The target was the MI domain of the pre-mRNA-splicing factor CWC22 from Debaryomyces hansenii.

Target sequence: NYQKTVYLTVMSSMSSDEAVHKLIKLNFKKSNEEKYKNNEILVDMIIKCCSQEKTYSKYYGVIGEKLCSMNKSWHTIFIDTFKKYYSTIHQFETNSLRNIGKFFGHLFASDKLAIERSWNVIR

Starting nanobody, numbered sequentially along its chain: EVQLVESGGGLVQPGRSLTLSCAASGSTFKDAEVGWYRQAPGKQRELVAAILGDVTDYADSVKGRFTISRDNAKNSIYLQMNSLRPEDTALYYCARNFDNPDEYDYWGQGTQVTVSS

Structure prediction before any mutation:
Amino acid sequence: NYQKTVYLTVMSSMSSDEAVHKLIKLNFKKSNEEKYKNNEILVDMIIKCCSQEKTYSKYYGVIGEKLCSMNKSWHTIFIDTFKKYYSTIHQFETNSLRNIGKFFGHLFASDKLAIERSWNVIR
Amino acid sequence: EVQLVESGGGLVQPGRSLTLSCAASGSTFKDAEVGWYRQAPGKQRELVAAILGDVTDYADSVKGRFTISRDNAKNSIYLQMNSLRPEDTALYYCARNFDNPDEYDYWGQGTQVTVSS
């Protein structure tokens, strides 16, 4: 049900700023453990929504940029999620892969997502 | 060592205002979720106001009357409480929440606000 709430928030918002504001507020009253789990689901849902679009929309990249730079916890979630999608890259159809690639490309180009130097060796 | 120190509480008449302050040492508020909580006798602790980045939220009972703010240069957060009511009487705590589930939140000792004629 949380996934549905995130989906509706992303699809009903008039701007990326509005979406981020609403998404952050969803968990203010939750325990730290619950917040972390919910934020992992939240990031996964944003990327899922982005991957299902016919073409990439900057709307998603800006949402990701703002969340990823919010604090260290959010940055870590985005890093772990990137690693997950990268390790399963072969499972995505071409359109979804293109949209996911542009989403993360936006984050890297903005310098809001930074991967430790040791991870670059794995590629 | 992280320490949070609240100040600014007191006894005030209904309709008056108070400003609570919370100063942190040993850690910064800049990137943290921080908030004000309150607990009245015999009641559960409740969130009054929270701030993360530029995003704020308030309990319905204080919306429009209370304002949370942060001053990163002073490593402090504030709660401006206007139009105080007897039901606002409580011990007010500031808290710095960690997003990491392996770490505990830090809490101040609290500052008492009593609203009575």
């Amino acid at each position: 049900n949380y996934q549905k709430t995130v989906y509706l928030t992303v699809m009903s918002s008039m701007s990326s700023d509005e979406a981020v504001h609403k998404l952050i507020k969803l968990n203010f009253k939750k325990s730290n453990e619950e917040k972390y789990k919910n934020n992992e689901i939240l990031v996964d849902m944003i990327i899922k929504c982005c991957s299902q679009e016919k073409t990439y929309s900057k709307y998603y990249g800006v949402i990701g940029e703002k969340l990823c730079s919010m604090n260290k916890s959010w940055h870590t979630i985005f890093i772990d999620t990137f690693k997950k999608y990268y390790s399963t890259i072969h499972q995505f159809e071409t359109n979804s892969l293109r949209n996911i690639g542009k989403f993360f490309g936006h984050l890297f180009a903005s310098d809001k997502l930074a991967i430790e130097r040791s991870w670059n060796v794995i590629r | 060592e992280v320490q949070l120190v609240e100040s600014g509480g007191g006894l005030v008449q209904p309709g008056r205002s108070l400003t609570l302050s919370c100063a942190a040492s040993g850690s910064t508020f800049k990137d943290a979720e921080v908030g004000w909580y309150r607990q009245a006798p015999g009641k559960q602790r409740e969130l009054v106001a929270a701030i993360l980045g530029d995003v704020t939220d308030y309990a319905d009972s204080v919306k429009g009357r209370f304002t949370i703010s942060r001053d990163n240069a002073k490593n402090s957060i504030y709660l401006q409480m206007n139009s105080l009511r007897p039901e606002d009487t409580a011990l007010y705590y500031c808290a710095r929440n960690f997003d990491n589930p392996d770490e505990y939140d830090y809490w101040g000792q609290g500052t008492q606000v009593t609203v009575s004629s």

All complexes were computed, and the outcomes drawn from them are predictions rather than measurements.

## Trial 1: D31N

The first edit, D31N, removed a negative charge from CDR1. The starting design served as the reference, the best design so far, although it had no reliable placement on the target and hence no assignable contacts. The variant ranked worse and was dropped. Its placement was also uncertain, leaving the result unexplained.

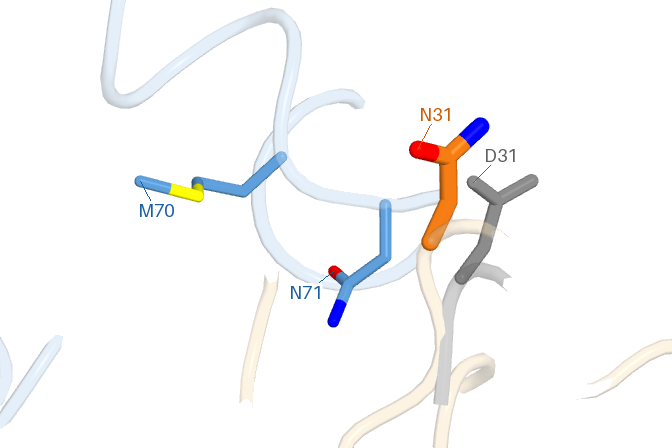
D31N, with the old side chain in gray, the new one in orange, and target M70 and N71 in blue. Each close-up shows one of several predicted models, with close polar atoms joined by dashes; the text goes by what most predictions agree on, which may be fewer bonds.

## Trial 2: D31E+P101N

D31E+P101N lengthened the same acidic side chain and replaced a CDR3 proline, neither of which had known contacts. Predicted affinity decreased, and the reference stood. Without a dependable model of the complex, the loss could not be traced to either edit.

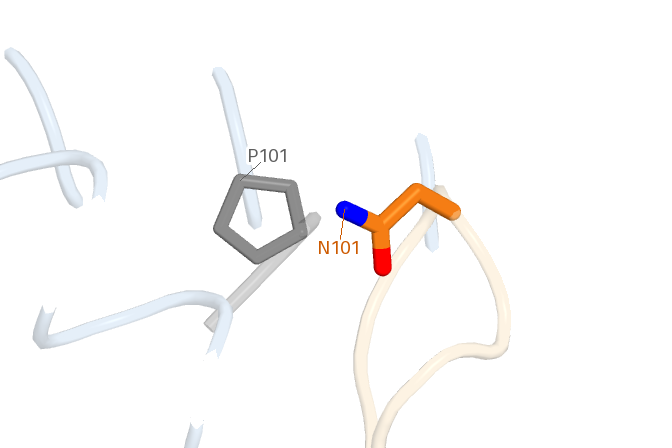
P101N, with the old binder laid onto the new pose and no target residue near enough to draw.

## Trial 3: D99G+N100Y

D99G+N100Y exchanged two polar CDR3 residues, their contacts still undefined, for a glycine and an aromatic residue. The modelled interaction became much stronger, and this variant became the reference.

The binder now took a well-defined position. Y100 lay against target Y36, K72, S73 and T76, hydrogen-bonding to T76 and the backbone of K72, while G99 only grazed target N32, Y36 and S73. Tyrosine offers both a broad ring and a polar tip, which probably suited this mixed surface, and glycine may have let the loop bend into place. The trial did not separate their contributions.

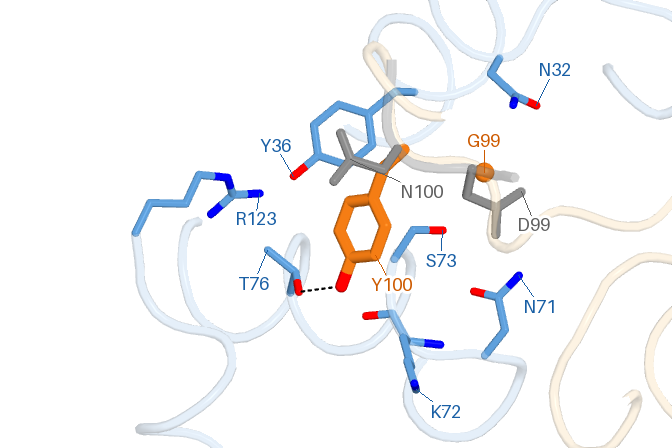
D99G+N100Y with target N32, Y36, N71, K72, S73, T76 and R123.

## Trial 4: F98G

F98G removed a CDR3 ring that rested on target K72, at a position whose backbone hydrogen-bonded to target N71 and S73. Predicted affinity increased, and the edit was kept.

G98 made only marginal contact with target N32, and a salt bridge between binder D57 and target K25 disappeared. These losses did not explain the gain. Possibly a smaller, more flexible residue allowed CDR3 to sit with less strain.

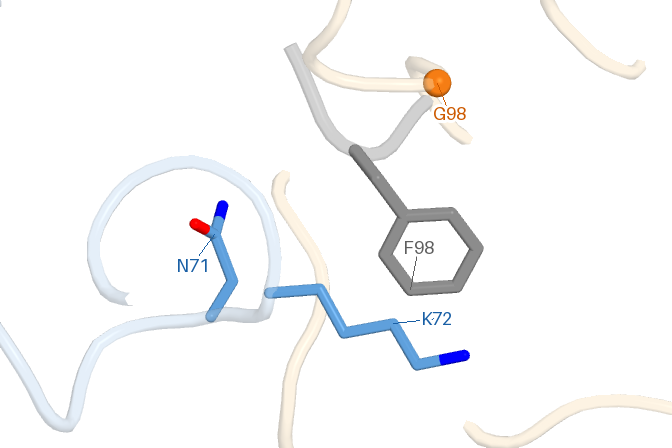
F98G beside target N71 and K72.

## Trial 5: F29L

F29L shrank a hydrophobic CDR1 residue that had no consistent contact with the target. The ranking was essentially unchanged, and the reference retained F29. L29 likewise stayed off the target. New hydrogen bonds joined binder D54 to target H21 and the binder's G99 backbone to target N32, without evident net benefit.

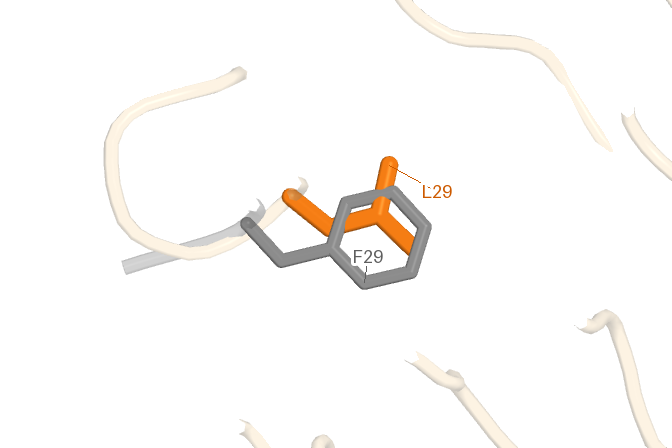
F29L, with no target residue close enough to show.

## Trial 6: A32Y

A32Y placed a large aromatic side chain in CDR1, where alanine had made no lasting target contact. The variant was expected to be a stronger binder and became the reference. Y32 did not engage the target steadily either, so any benefit was presumably indirect, perhaps through support of the binder's own loops.

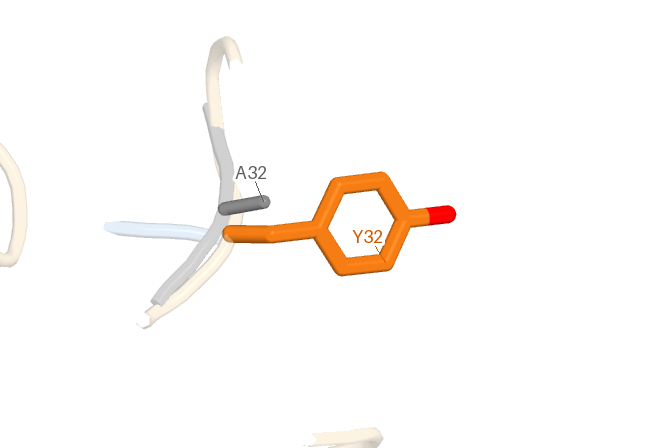
A32Y, with no target residue within drawing range.

## Trial 7: E33D+N97Y

E33D+N97Y altered CDR1 and CDR3 together. Binder E33 had lain against target F28 and formed a salt bridge with target K35, whereas N97 had just brushed target N32. The pair ranked slightly lower and was not retained.

The shorter D33 scarcely reached target F28, K35 and N71. Y97 now met target F28, and the G98 backbone hydrogen-bonded to target K35. CDR2 contacts shifted too: L52 traded target M70 for K25, D54 took up M70, and V55 lost its packing against target K25 and F28. The new contacts may have partly offset the missing salt bridge.

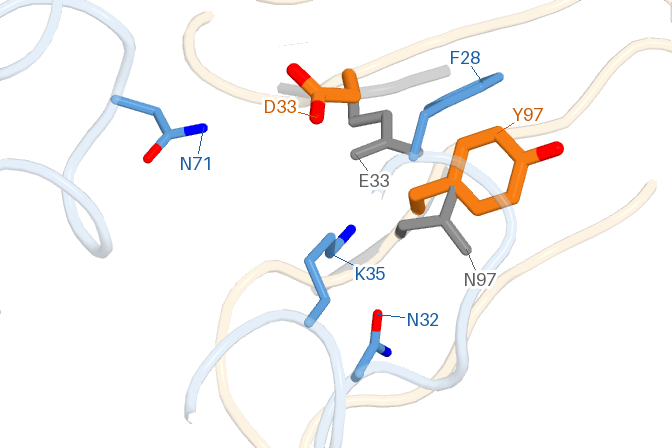
E33D+N97Y with target F28, N32, K35 and N71.

## Trial 8: E33I

E33I put a branched hydrocarbon in place of the glutamate that contacted target F28 and paired with target K35. Predicted affinity decreased sharply, and E33 stayed.

I33 touched both residues but could not form a salt bridge. Binder L47 lost its contact with target F28, and L52 with target I24, although new backbone hydrogen bonds reached target K29, N32 and N71. The likely lesson was that nonpolar contact could not substitute for a complementary charge here.

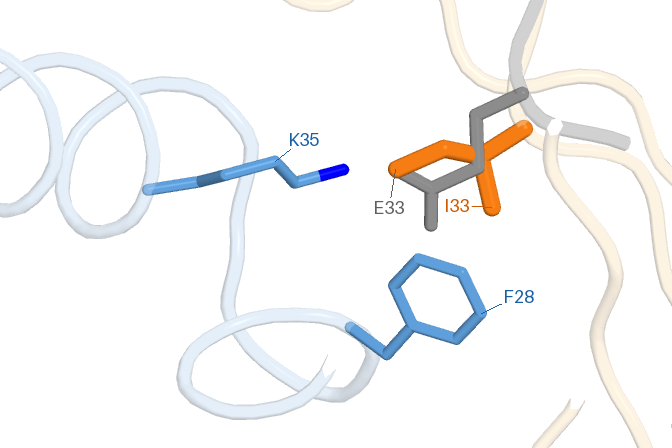
E33I beside target F28 and K35.

## Trial 9: Y104A

Y104A cut a CDR3 tyrosine with no persistent target contact back to a methyl group. The design ranked higher and replaced the reference. A104 also lacked a steady partner, so the contacts offered no explanation. The bulky ring may have hindered the loop from adopting its bound shape.

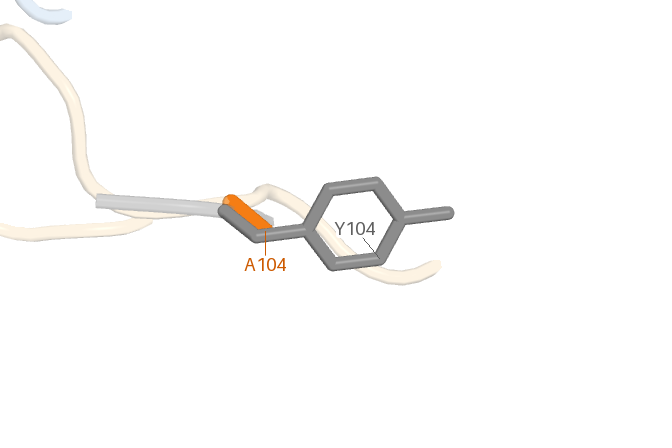
Y104A, with no target residue near enough to appear.

## Trial 10: T56D

T56D introduced a negative charge into CDR2, where threonine had lightly touched target K25 and F28. The modelled interaction weakened, and the edit was discarded.

D56 only skirted target H21, K25 and F28, forming no salt bridge, and binder Y100 lost its packing against target K72. An unpaired carboxylate at the interface may have cost more in lost hydration than it returned.

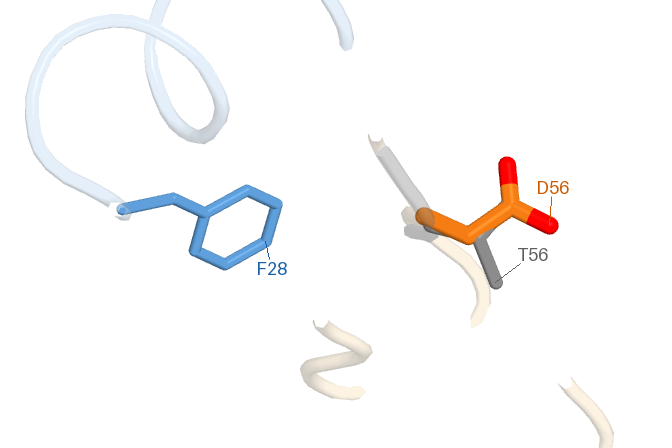
T56D beside target F28.

## Trial 11: E33I with A104

E33I was applied again, now to the reference carrying Y104A, in which binder E33 still met target F28 and bridged to target K35. The variant ranked far worse and was set aside. This time the binder could not be placed with confidence. Large losses in both backgrounds suggested that the glutamate helped anchor the complex.

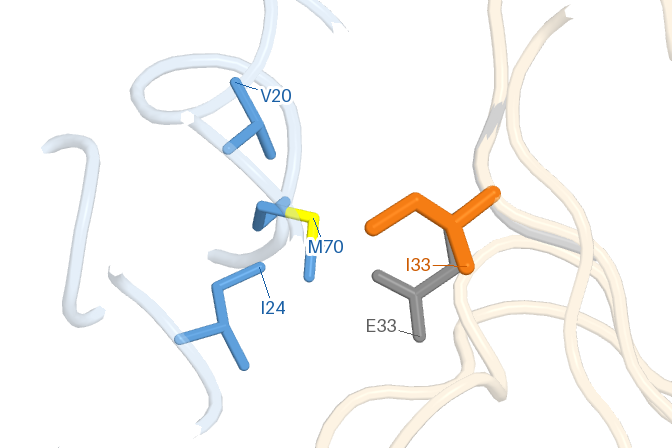
E33I, with the old binder laid onto the new pose and target V20, I24 and M70 drawn.

## Trial 12: P101N

P101N, now made alone, replaced the proline that sat against target E33 and Y36. The result was expected to be a much weaker binder, so the reference kept P101.

N101 made only glancing contact with target K72 and T76. G99 lost its backbone hydrogen bond to target S73, and Y100 lost both its packing and its hydrogen bond at target K72. Elsewhere, N97 bonded to target N32, and binder D60 formed a salt bridge with target K29, which also came near the like-charged binder K63. Proline probably both supplied a nonpolar surface and held its neighbours in register.

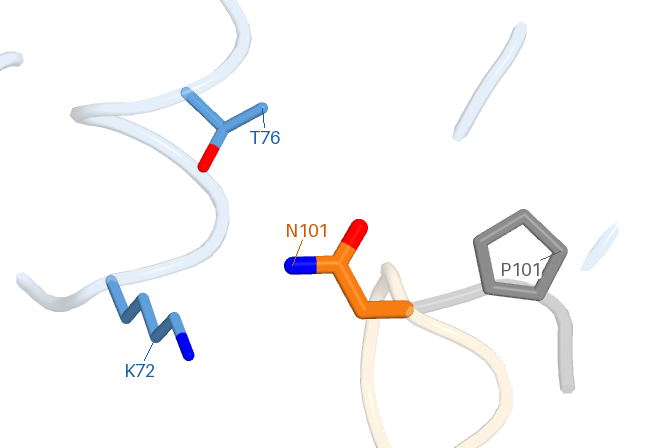
P101N near target K72 and T76, with the old binder laid onto the new pose.

## Trial 13: G98A

G98A added a methyl group to the glycine that grazed target N32. Predicted affinity decreased, and glycine remained.

A98 touched target N32 just as lightly. The hydrogen bond from the G99 backbone to target S73 was lost, while N97 gained one to target N32 and Y100 one to the target S73 backbone. Since glycine outranked both alanine and phenylalanine, this position probably favored a backbone shape that a side chain made harder to reach.

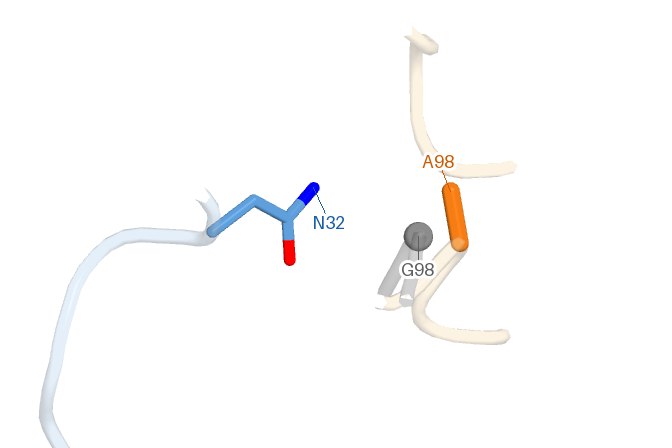
G98A beside target N32.

## Trial 14: Y100I+D105L

Y100I+D105L made two CDR3 positions aliphatic. Y100 had covered target Y36, K72, S73 and T76, and D105 had hydrogen-bonded to target N32. The modelled interaction became far weaker, and neither edit was kept.

I100 retained packing only against target S73, L105 hardly met target N32, and the hydrogen bonds of both old residues vanished. G99 lost its bond to target S73, CDR2 contacts shifted, and binder D102 approached the like-charged target E33. Losing the ring and the polar groups plausibly accounted for the drop, though each edit's share was unknown.

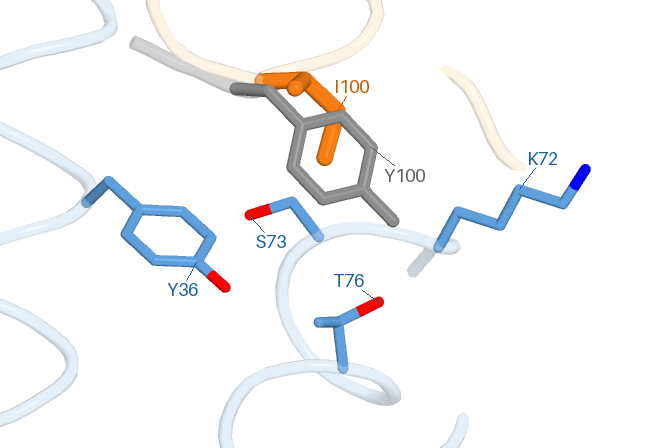
Y100I with target Y36, K72, S73 and T76.

## Trial 15: D57Y+G99M

D57Y+G99M enlarged a CDR2 residue lying against target K25 and F28, along with the glycine whose backbone bonded to target S73. Predicted affinity stayed about level, and the reference was unchanged.

Y57 rested on target F28 and K29, M99 on target N71 and S73, and binder D54 gained a hydrogen bond to target H21. Y100, however, lost its packing against target K72 and T76 and its bond to the K72 backbone. The gains and losses may have cancelled.

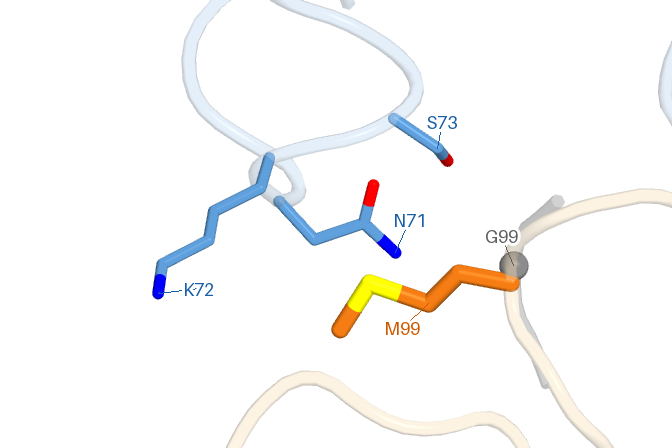
G99M with target N71, K72 and S73.

## The final design

The best design carried A32Y+F98G+D99G+N100Y+Y104A. It ranked far better than the start and had a confidently modelled interface.

Final sequence: EVQLVESGGGLVQPGRSLTLSCAASGSTFKDYEVGWYRQAPGKQRELVAAILGDVTDYADSVKGRFTISRDNAKNSIYLQMNSLRPEDTALYYCARNGGYPDEADYWGQGTQVTVSS

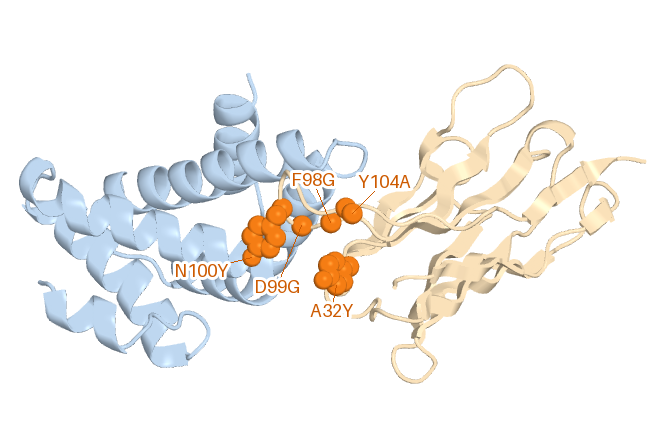
The whole final complex, with the target in pale blue, the binder in pale orange and side chains that differ from the start as orange spheres.

The predictions favored a binder that engaged two patches. Around target F28, they favored nonpolar side chains: framework L47 and CDR2 A50, L52 and V55, with the latter two also reaching target I24. Binder D57 lay alongside, and a glutamate at binder position 33 supplied the length and charge to pair with target K35.

At the patch formed by target Y36, K72, S73 and T76, they favored a tyrosine at binder position 100, able to pack and hydrogen-bond, followed by a rigid proline. Glycine was preferred at 98. The G99 backbone bonded to target S73, while D105 and the E103 backbone bonded to target N32. Away from direct contact, tyrosine at binder position 32 and alanine at 104 ranked better than the residues they replaced.

The predictions argued against a hydrophobic replacement for binder E33, an aspartate at 56, a side chain at 98, loss of P101, and making 100 and 105 aliphatic together. Extra contacts brought no predicted gain when they came at the expense of those made by binder E33 or Y100.